# Fitting a minibinder to ciliary neurotrophic factor

The surface covered by this minibinder lies on ciliary neurotrophic factor from the spotted gar, Lepisosteus oculatus. One helical stretch presents an aspartate and an arginine among aliphatic side chains, another offers a neighbouring tyrosine and phenylalanine, and a third runs out into a loop bearing leucine and tyrosine.

Target sequence: ARDRRIQLKSLKLAKLMKKDSEQLLKTYAFKQGDIYRICTLVQLKVVPDVGITGKEPVERMQSIYTSLIHFKGLFDTISEQQRDLLYPADDTLHSMLIEAQSRIKDLANNLLMTFPKLSVVKGQESSPLANGNYFQQKLFGCSVLKKYTEFLSQVVKEL

Starting binder, 64 residues: SEAEEFREELRALFRRLQEILEDGDDDDDDDEVEELLEQAMKIYAKIQKSIKNPEEARKFLRRI

Modelled complex:
């Protein structure tokens, strides 16, 4: 009963996160300038393809958990880049990124509670594109947010 | 201005990229997309060089 309750909360949270991620990508793209034309279309190889891996349920949950932690770290990078890119600072986009990271943490914690055998992992600290020029930084953010939405679509189906 | 002309070149590249990416995402188009992105990077650098004041260059590049 408790495990079923946490699982239902996790699915509801994942659905909310997916809906919000679509709006986040649209908002991000709209604020980037001329590059908006390709922002929702570009995919960069340095941003990992997102698929849930593993045969056994625990392995698949580990894959989801590890990917969540990775995206949380990428959102730190995007948030730092956006403080420099937008003038004046855009409180709306920043708030959306912070909220997304908070919900990533909540979902990851729910997975740890449901599957205690999962290995806790630490996110990557930096991305090579964090030091790129403005064009590269914008493309990086576009690609990450696009892959995040695609990942959440798979998570919703898995949970 | 020279910077504005370069910006229009970038917009044309973005429109071309949009056309390619909307038609498909298979491996046949990857080489052309990579080449166009490299061209965009070169034009971006030209814009930065064409504006002597670093703060003005930064403000201009934010819009692209």
């Amino acid at each position: 009963a408790r495990d079923r309750r946490i699982q239902l909360k996790s699915l509801k949270l994942a659905k909310l996160m997916k809906k919000d991620s679509e709006q986040l990508l649209k908002t991000y793209a709209f604020k980037q300038g001329d590059i908006y034309r390709i922002c929702t279309l570009v995919q960069l190889k340095v941003v990992p393809d997102v698929g849930i891996t593993g045969k056994e349920p625990v392995e698949r949950m580990q894959s989801i958990y590890t990917s969540l932690i990775h995206f949380k770290g990428l959102f730190d990078t995007i948030s730092e880049q956006q403080r420099d890119l937008l003038y004046p600072a855009d409180d709306t986009l920043h708030s959306m990124l912070i909220e997304a990271q908070s919900r990533i943490k909540d979902l990851a914690n729910n997975l740890l509670m449901t599957f205690p055998k999962l290995s806790v992992v630490k996110g990557q600290e930096s991305s090579p594109l964090a030091n790129g020029n403005y064009f590269q930084q914008k493309l990086f953010g576009c690609s990450v947010l696009k892959k995040y939405t695609e990942f959440l679509s798979q998570v919703v189906k898995e949970l | 201005s020279e910077a504005e002309e370069f910006r229009e070149e970038l917009r044309a590249l973005f429109r071309r990229l949009q056309e390619i990416l909307e038609d498909g995402d298979d491996d046949d188009d990857d080489d052309e997309v990579e080449e166009l992105l490299e061209q965009a990077m070169k034009i971006y650098a030209k814009i930065q060089k064409s504006i002597k004041n670093p703060e003005e260059a930064r403000k201009f590049l934010r819009r692209i």

All structures and effects on binding described here were computed, not measured. Each mutant was made from, and compared with, the working design, meaning the best binder up to that point.

## 1. R11L, Y44A and R62N

What these edits did to predicted binding was weaken it, and they were dropped. Leu11 still touched target Asp34 but could not form the salt bridge, and Ala44 kept target Phe135 while losing Tyr134. Asn62 traded the arginine's packing and hydrogen bonds for contact with target Leu86. With losses on all three binder helices, no single edit could be blamed.

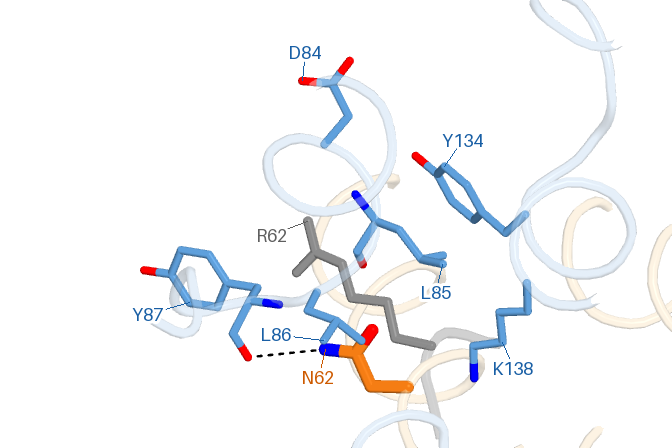
R62N, with the old side chain in gray, the new one in orange, and target Asp84, Leu85, Leu86, Tyr87, Tyr134 and Lys138 in blue. Here and below, any dashes link polar atoms that lie close in one sampled model; the text goes by what most predictions agree on, which may be fewer bonds.

## 2. R15A

The predicted interface with R15A was likely on a par with that of the working design, which stayed unchanged. Alanine removed a positive charge on helix 1 from beside target Arg37, but also gave up most of the packing there, and binder Arg58 lost its salt bridge to target Asp84. These effects may have cancelled.

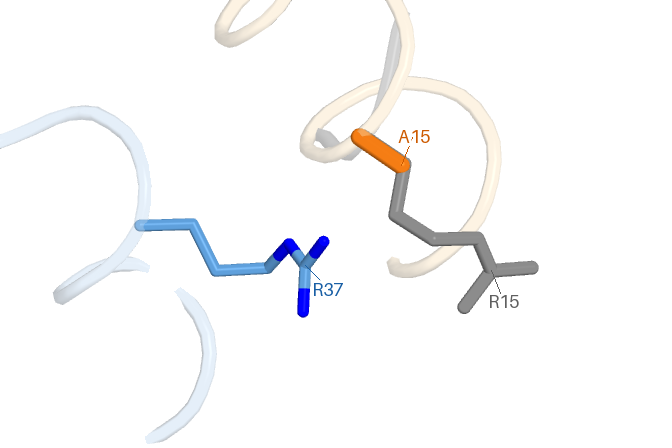
R15A beside target Arg37.

## 3. R7A, Y44F and R63K

With these edits introduced, binding was predicted to stay about the same, so they were not kept. Ala7 lost the salt bridge to target Asp34. Phe44 rested against target Tyr134 and Phe135 as the tyrosine had, and Lys63 retained the main-chain hydrogen bond to target Asp34, which needs no particular side chain.

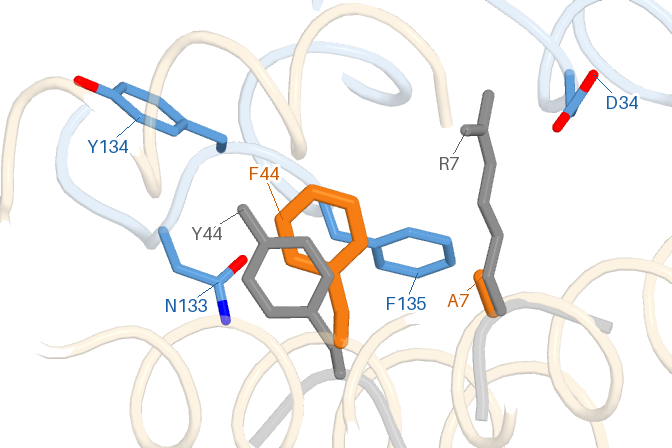
Y44F and R7A with target Asp34, Asn133, Tyr134 and Phe135.

## 4. F14N, E22A and R62T

The computed effect of this set was to weaken binding, and it was discarded. In helix 1, Phe14 had lain against target Asp34, Ile35, Arg37, Ile38 and Phe135; the small, polar asparagine only grazed part of that patch. Ala22 scarcely reached target Leu41, and Thr62 lost the hydrogen bonds to the backbone of target Asp84 and Leu85. Reduced hydrophobic burial plausibly contributed.

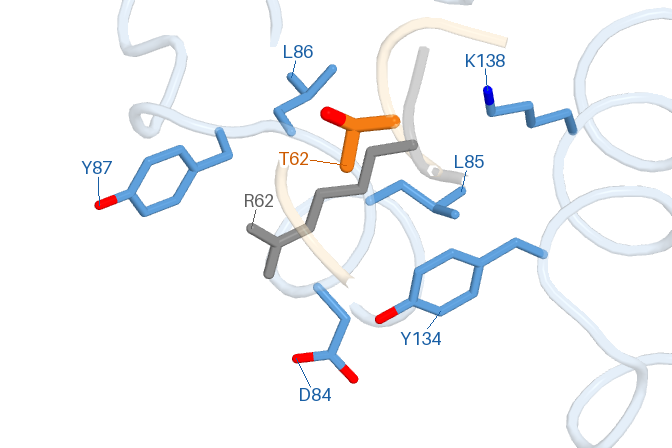
R62T among target Asp84, Leu85, Leu86, Tyr87, Tyr134 and Lys138.

## 5. L21F, E22L and L61W

This mutant's modelled interface was likely poorer than that of the working design, and it went no further. Phe21 reached target Ile38 and Val42 as well as Leu41, Leu22 stayed on target Leu41, and Trp61 added target Phe135. However, binder Arg62 lost its packing on target Leu85 and its backbone hydrogen bond to target Lys138, which Trp61 now made. The extra bulk may have disturbed the neighbouring fit.

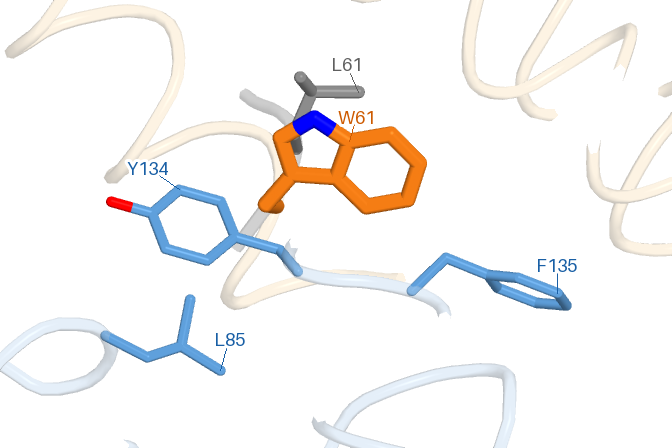
L61W with target Leu85, Tyr134 and Phe135.

## 6. F14L, L61Q and R62H

Once these edits were in, binding was expected to weaken, and none was retained. Leu14 covered only target Asp34 and Ile38. Gln61 stayed against target Tyr134, but binder Tyr44 and Arg58 came away from that ring, and His62 lacked the arginine's hydrogen bonds to target Asp84 and Leu85. Thinner coverage of the target's aromatic pair was one possible cause.

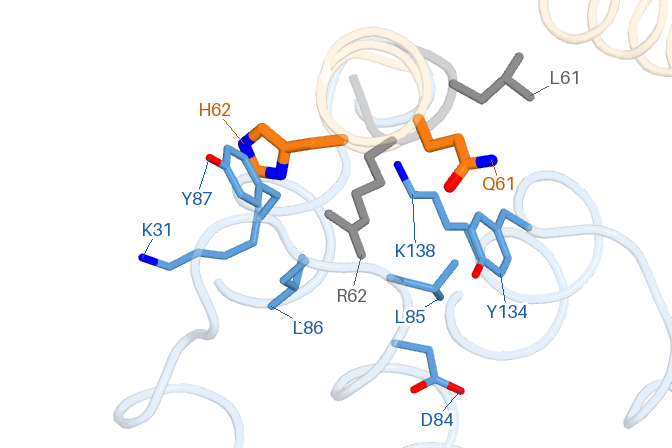
R62H and L61Q with target Lys31, Asp84, Leu85, Leu86, Tyr87, Tyr134 and Lys138.

## 7. A57R

What A57R did to predicted binding was strengthen it, and this mutant became the working design. Neither alanine nor arginine at this helix 3 position made a lasting contact with the target, and binder Arg58 lost its packing on target Tyr134. The contacts did not explain the gain.

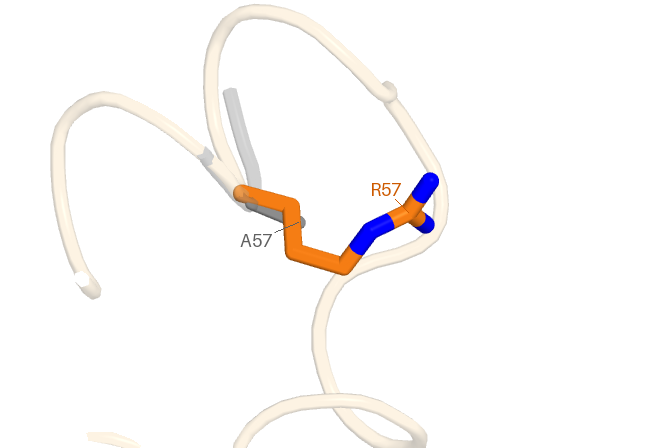
A57R, with no target residue near enough to draw.

## 8. A45S

The computed interface with A45S likely matched that of the working design, so alanine stayed. This helix 2 position did not engage the target with either residue, leaving the new hydroxyl without a partner across the interface.

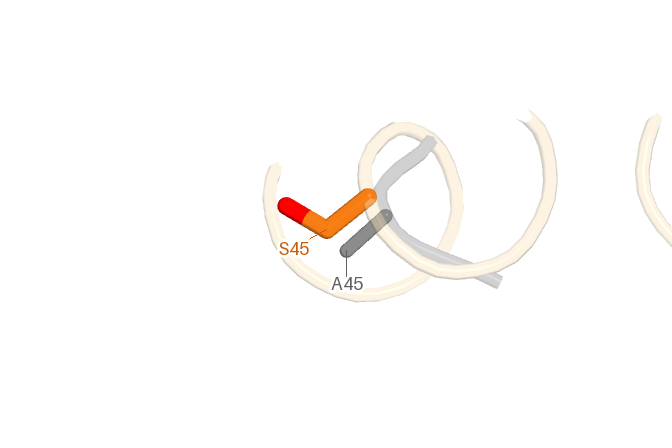
A45S, with no target residue within drawing distance.

## 9. F14Y, Q18E and Y44F

When these edits were introduced, binding was predicted to improve, and all three joined A57R in the working design. Gln18 had hydrogen-bonded to target Arg37 and touched target Leu41; Glu18 instead lay against that arginine and formed a salt bridge. Tyr14 kept the old ring's contacts except target Arg37, and Phe44 held target Tyr134 and Phe135 while letting go of Asn133. Charge pairing was an attractive explanation, although no mutant isolated it.

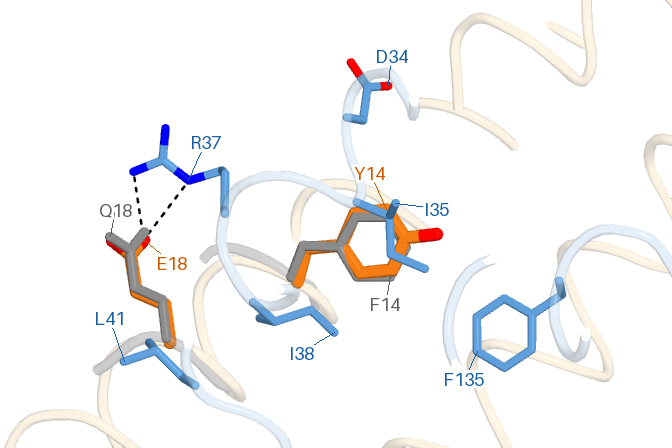
F14Y and Q18E with target Asp34, Ile35, Arg37, Ile38, Leu41 and Phe135.

## 10. A40I, R58K and R62Q

The modelled effect of this combination was weaker binding, and it was set aside. Lys58 and Gln62 both found hydrogen bonds to the target backbone, between Asp84 and Leu86. Ile40 touched target Phe135 as alanine had, but that ring lost binder Tyr14 and met binder Leu37 instead. The larger side chain may have upset the packing around it.

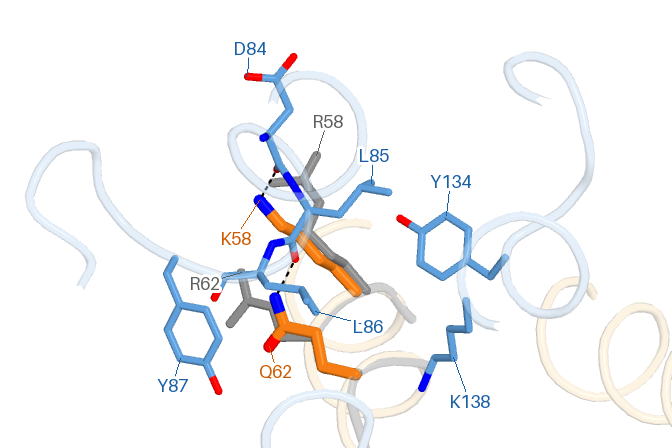
R62Q and R58K with target Asp84, Leu85, Leu86, Tyr87, Tyr134 and Lys138.

## 11. L61Q

The predicted interface with L61Q was likely worse than the working design's, so leucine remained. Gln61 preserved helix 3's contact with target Tyr134 and its backbone hydrogen bond to target Lys138, yet binder Arg7 and Arg11 both lost their salt bridges to target Asp34. A polar amide may suit the tyrosine ring less well and shift how the binder sits.

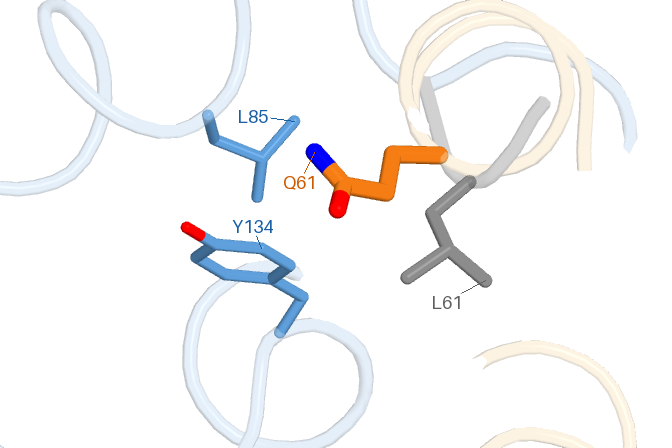
L61Q beside target Leu85 and Tyr134.

## 12. K42E

With K42E in place, binding was expected to hold about steady, and the edit was not adopted. Neither side chain at this helix 2 position had a stable target partner, which probably explains why reversing the charge mattered little.

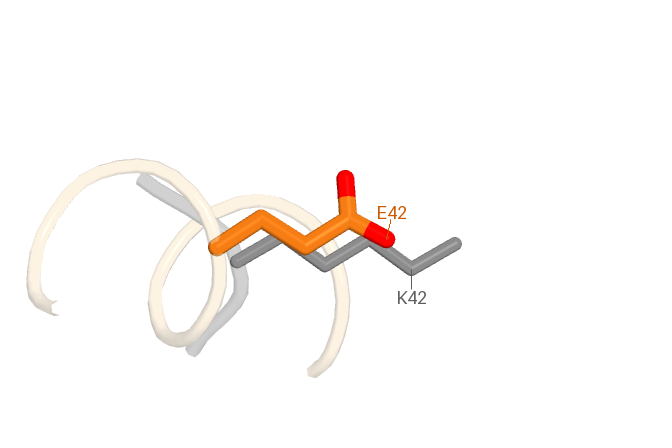
K42E, with no target residue close enough to show.

## 13. A40V

What A40V did to computed binding was weaken it, and alanine was kept. Valine still touched target Phe135, but, just as with isoleucine, that ring lost binder Tyr14 and gained binder Leu37. Seeing the same rearrangement from a lone edit suggested that this helix 2 position has little room for a branched side chain.

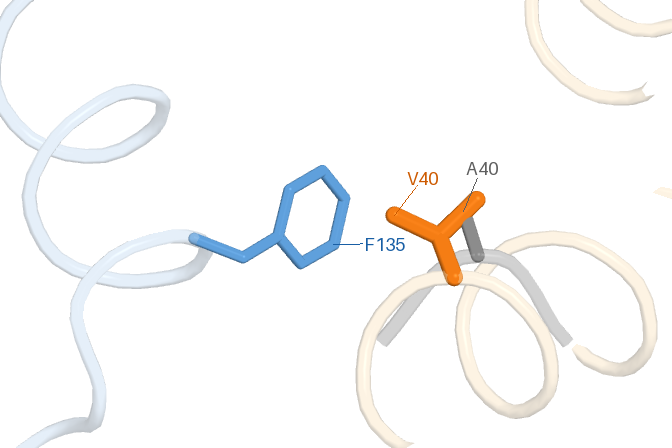
A40V beside target Phe135.

## 14. Q48E

The modelled interface with Q48E was likely equivalent to that of the working design, which kept its glutamine. Neither the amide nor the acid made a persistent contact from this part of helix 2, so the added charge had no evident partner on the target.

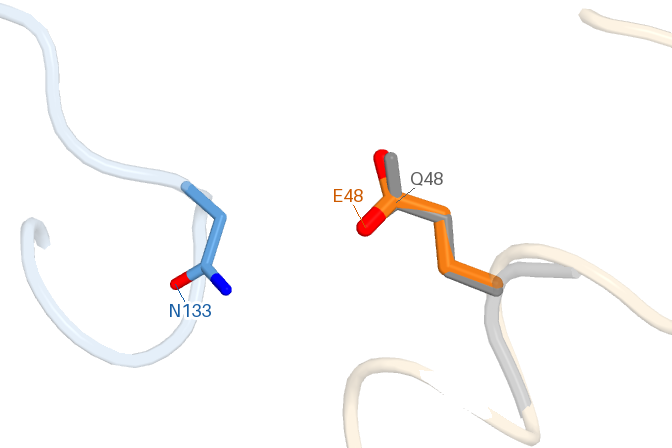
Q48E near target Asn133.

## 15. D26E, L37W and R62Q

With these edits added, binding was predicted to weaken, and they were left behind. Glu26, like the aspartate, made no regular target contact, and Gln62 reproduced the arginine's contacts. The conspicuous change was at binder position 37, where leucine had only brushed the target and tryptophan pressed against target Ile38, Val42, Phe135 and Leu139. Crowding was possible, but the contacts alone did not account for the decline.

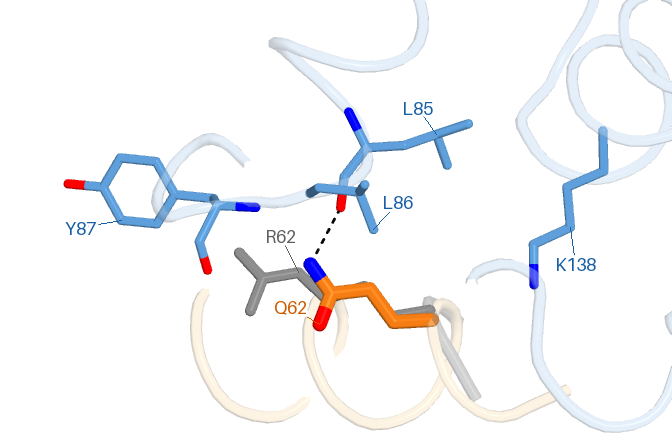
R62Q with target Leu85, Leu86, Tyr87 and Lys138.

## 16. F44I

The predicted effect of F44I was to weaken binding, so phenylalanine stayed. Isoleucine kept target Phe135 but lost Tyr134, as alanine had in the first mutant. Hydrophobicity alone seemed insufficient here, since only the aromatic side chains spanned both target rings.

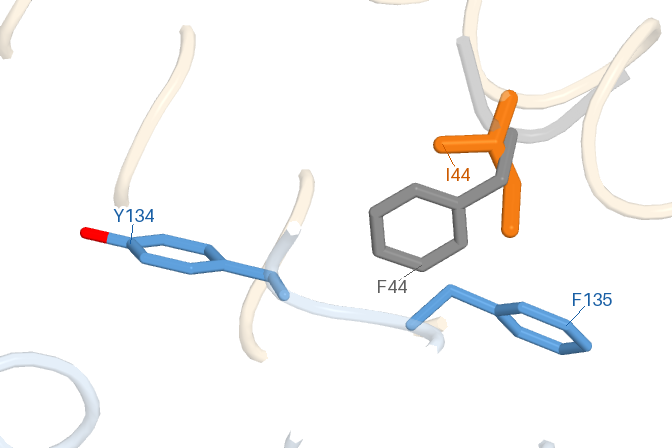
F44I beside target Tyr134 and Phe135.

## 17. R15F, E18A and L37E

The computed interface of this mutant was likely far worse than that of the working design, and it was rejected. The binder could not be placed reliably, so there were no new contacts to interpret. Ala18 could not have kept the salt bridge to target Arg37, and Glu37 would have brought a charge to the hydrophobic target patch of Ile38, Val42, Leu44, Phe135 and Leu139. Either might have been costly, whereas binder Arg15 had no lasting contact to lose.

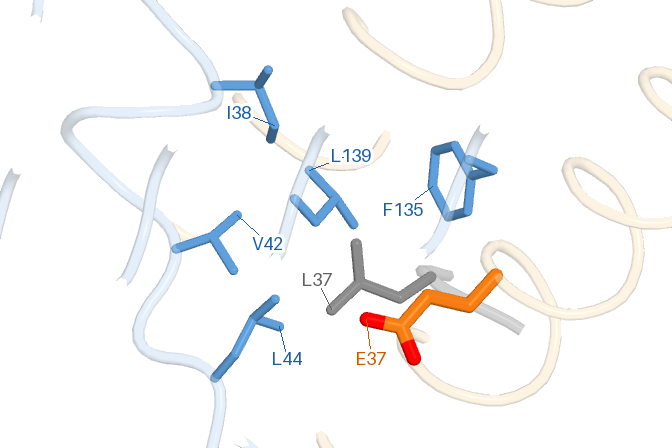
L37E with target Ile38, Val42, Leu44, Phe135 and Leu139.

## 18. R7A, Q48E and R62Q

After these edits, binding was expected to remain much the same, and the working design stood. Ala7 again gave up the salt bridge to target Asp34, and Glu48 stayed unengaged. Gln62 lost the backbone hydrogen bond to target Lys138 but kept its contacts with target Leu85 and Leu86 and added a hydrogen bond to the backbone of target Tyr87. Glutamine therefore looked tolerable, hinting that its companion edits were responsible in mutants 10 and 15.

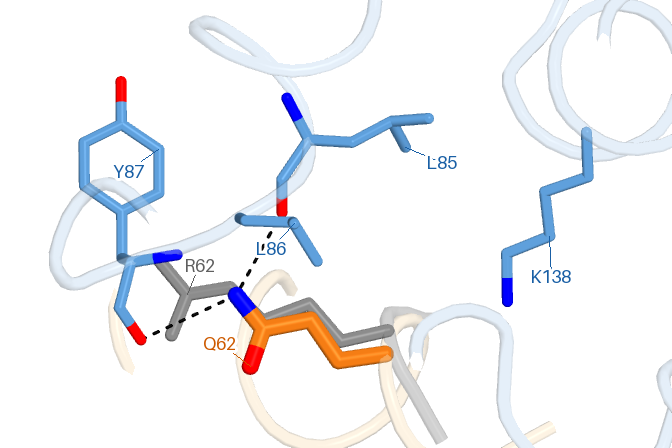
R62Q beside target Leu85, Leu86, Tyr87 and Lys138.

## 19. K49E

What K49E did to predicted binding was leave it essentially as it was, and it was not carried forward. As at binder position 42, the charge was reversed at a helix 2 site with no sustained target contact before or after.

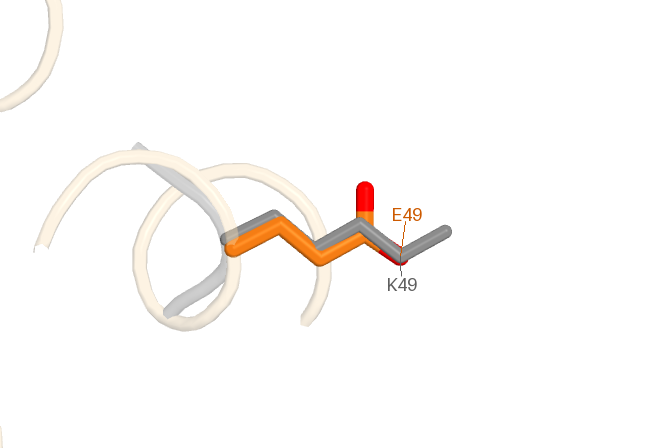
K49E, with no target residue near enough to appear.

## The final design and what this target wants

The best design overall was mutant 9, carrying F14Y, Q18E, Y44F and A57R. It was predicted to bind better than the starting binder, with a confidently modelled interface.

Final binder: SEAEEFREELRALYRRLEEILEDGDDDDDDDEVEELLEQAMKIFAKIQKSIKNPEERRKFLRRI

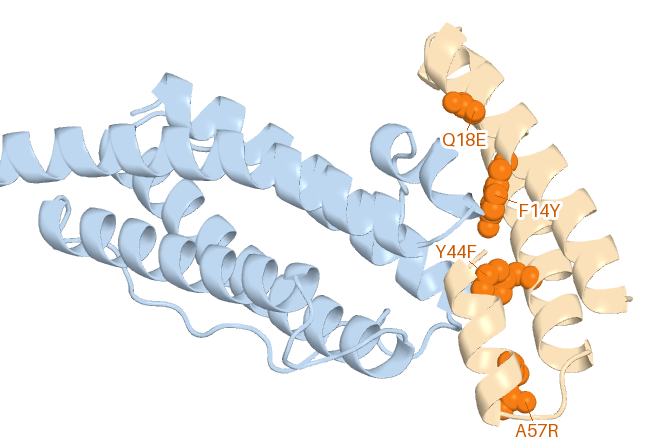
The whole final complex, with the target in pale blue, the binder in pale orange and the side chains that differ from the start as orange spheres.

The predictions favor a closely fitted hydrophobic centre around target Ile38, Tyr134 and Phe135. On the binder, that means aromatic rings at positions 14 and 44, a small alanine at 40 and leucine at 61. Single edits support the choices at 40, 44 and 61, while the case for 14 rests on combined edits. Binder Leu17, Leu21 and Met41 extend the packing.

Around this centre, the predictions favor complementary charges: binder Glu18 against target Arg37, binder Arg11 against target Asp34, and binder Glu34 against target Lys45. The salt bridge from binder Arg7 appeared dispensable. The binder's last four residues supply backbone hydrogen bonds, and position 62 seems to suit a long polar side chain, arginine or glutamine, that reaches the backbone of target Leu85. Binder Arg57 is also favored, for reasons the contacts do not reveal.

The predictions argue against branching at binder position 40, losing the ring at 44 and placing glutamine at 61. More tentatively, they discourage smaller residues at 14, charge or bulk at 37, and larger rings at 21 and 61, even where these add contacts. Edits at positions 42, 45, 48 and 49, which did not engage the target, offered no predicted benefit.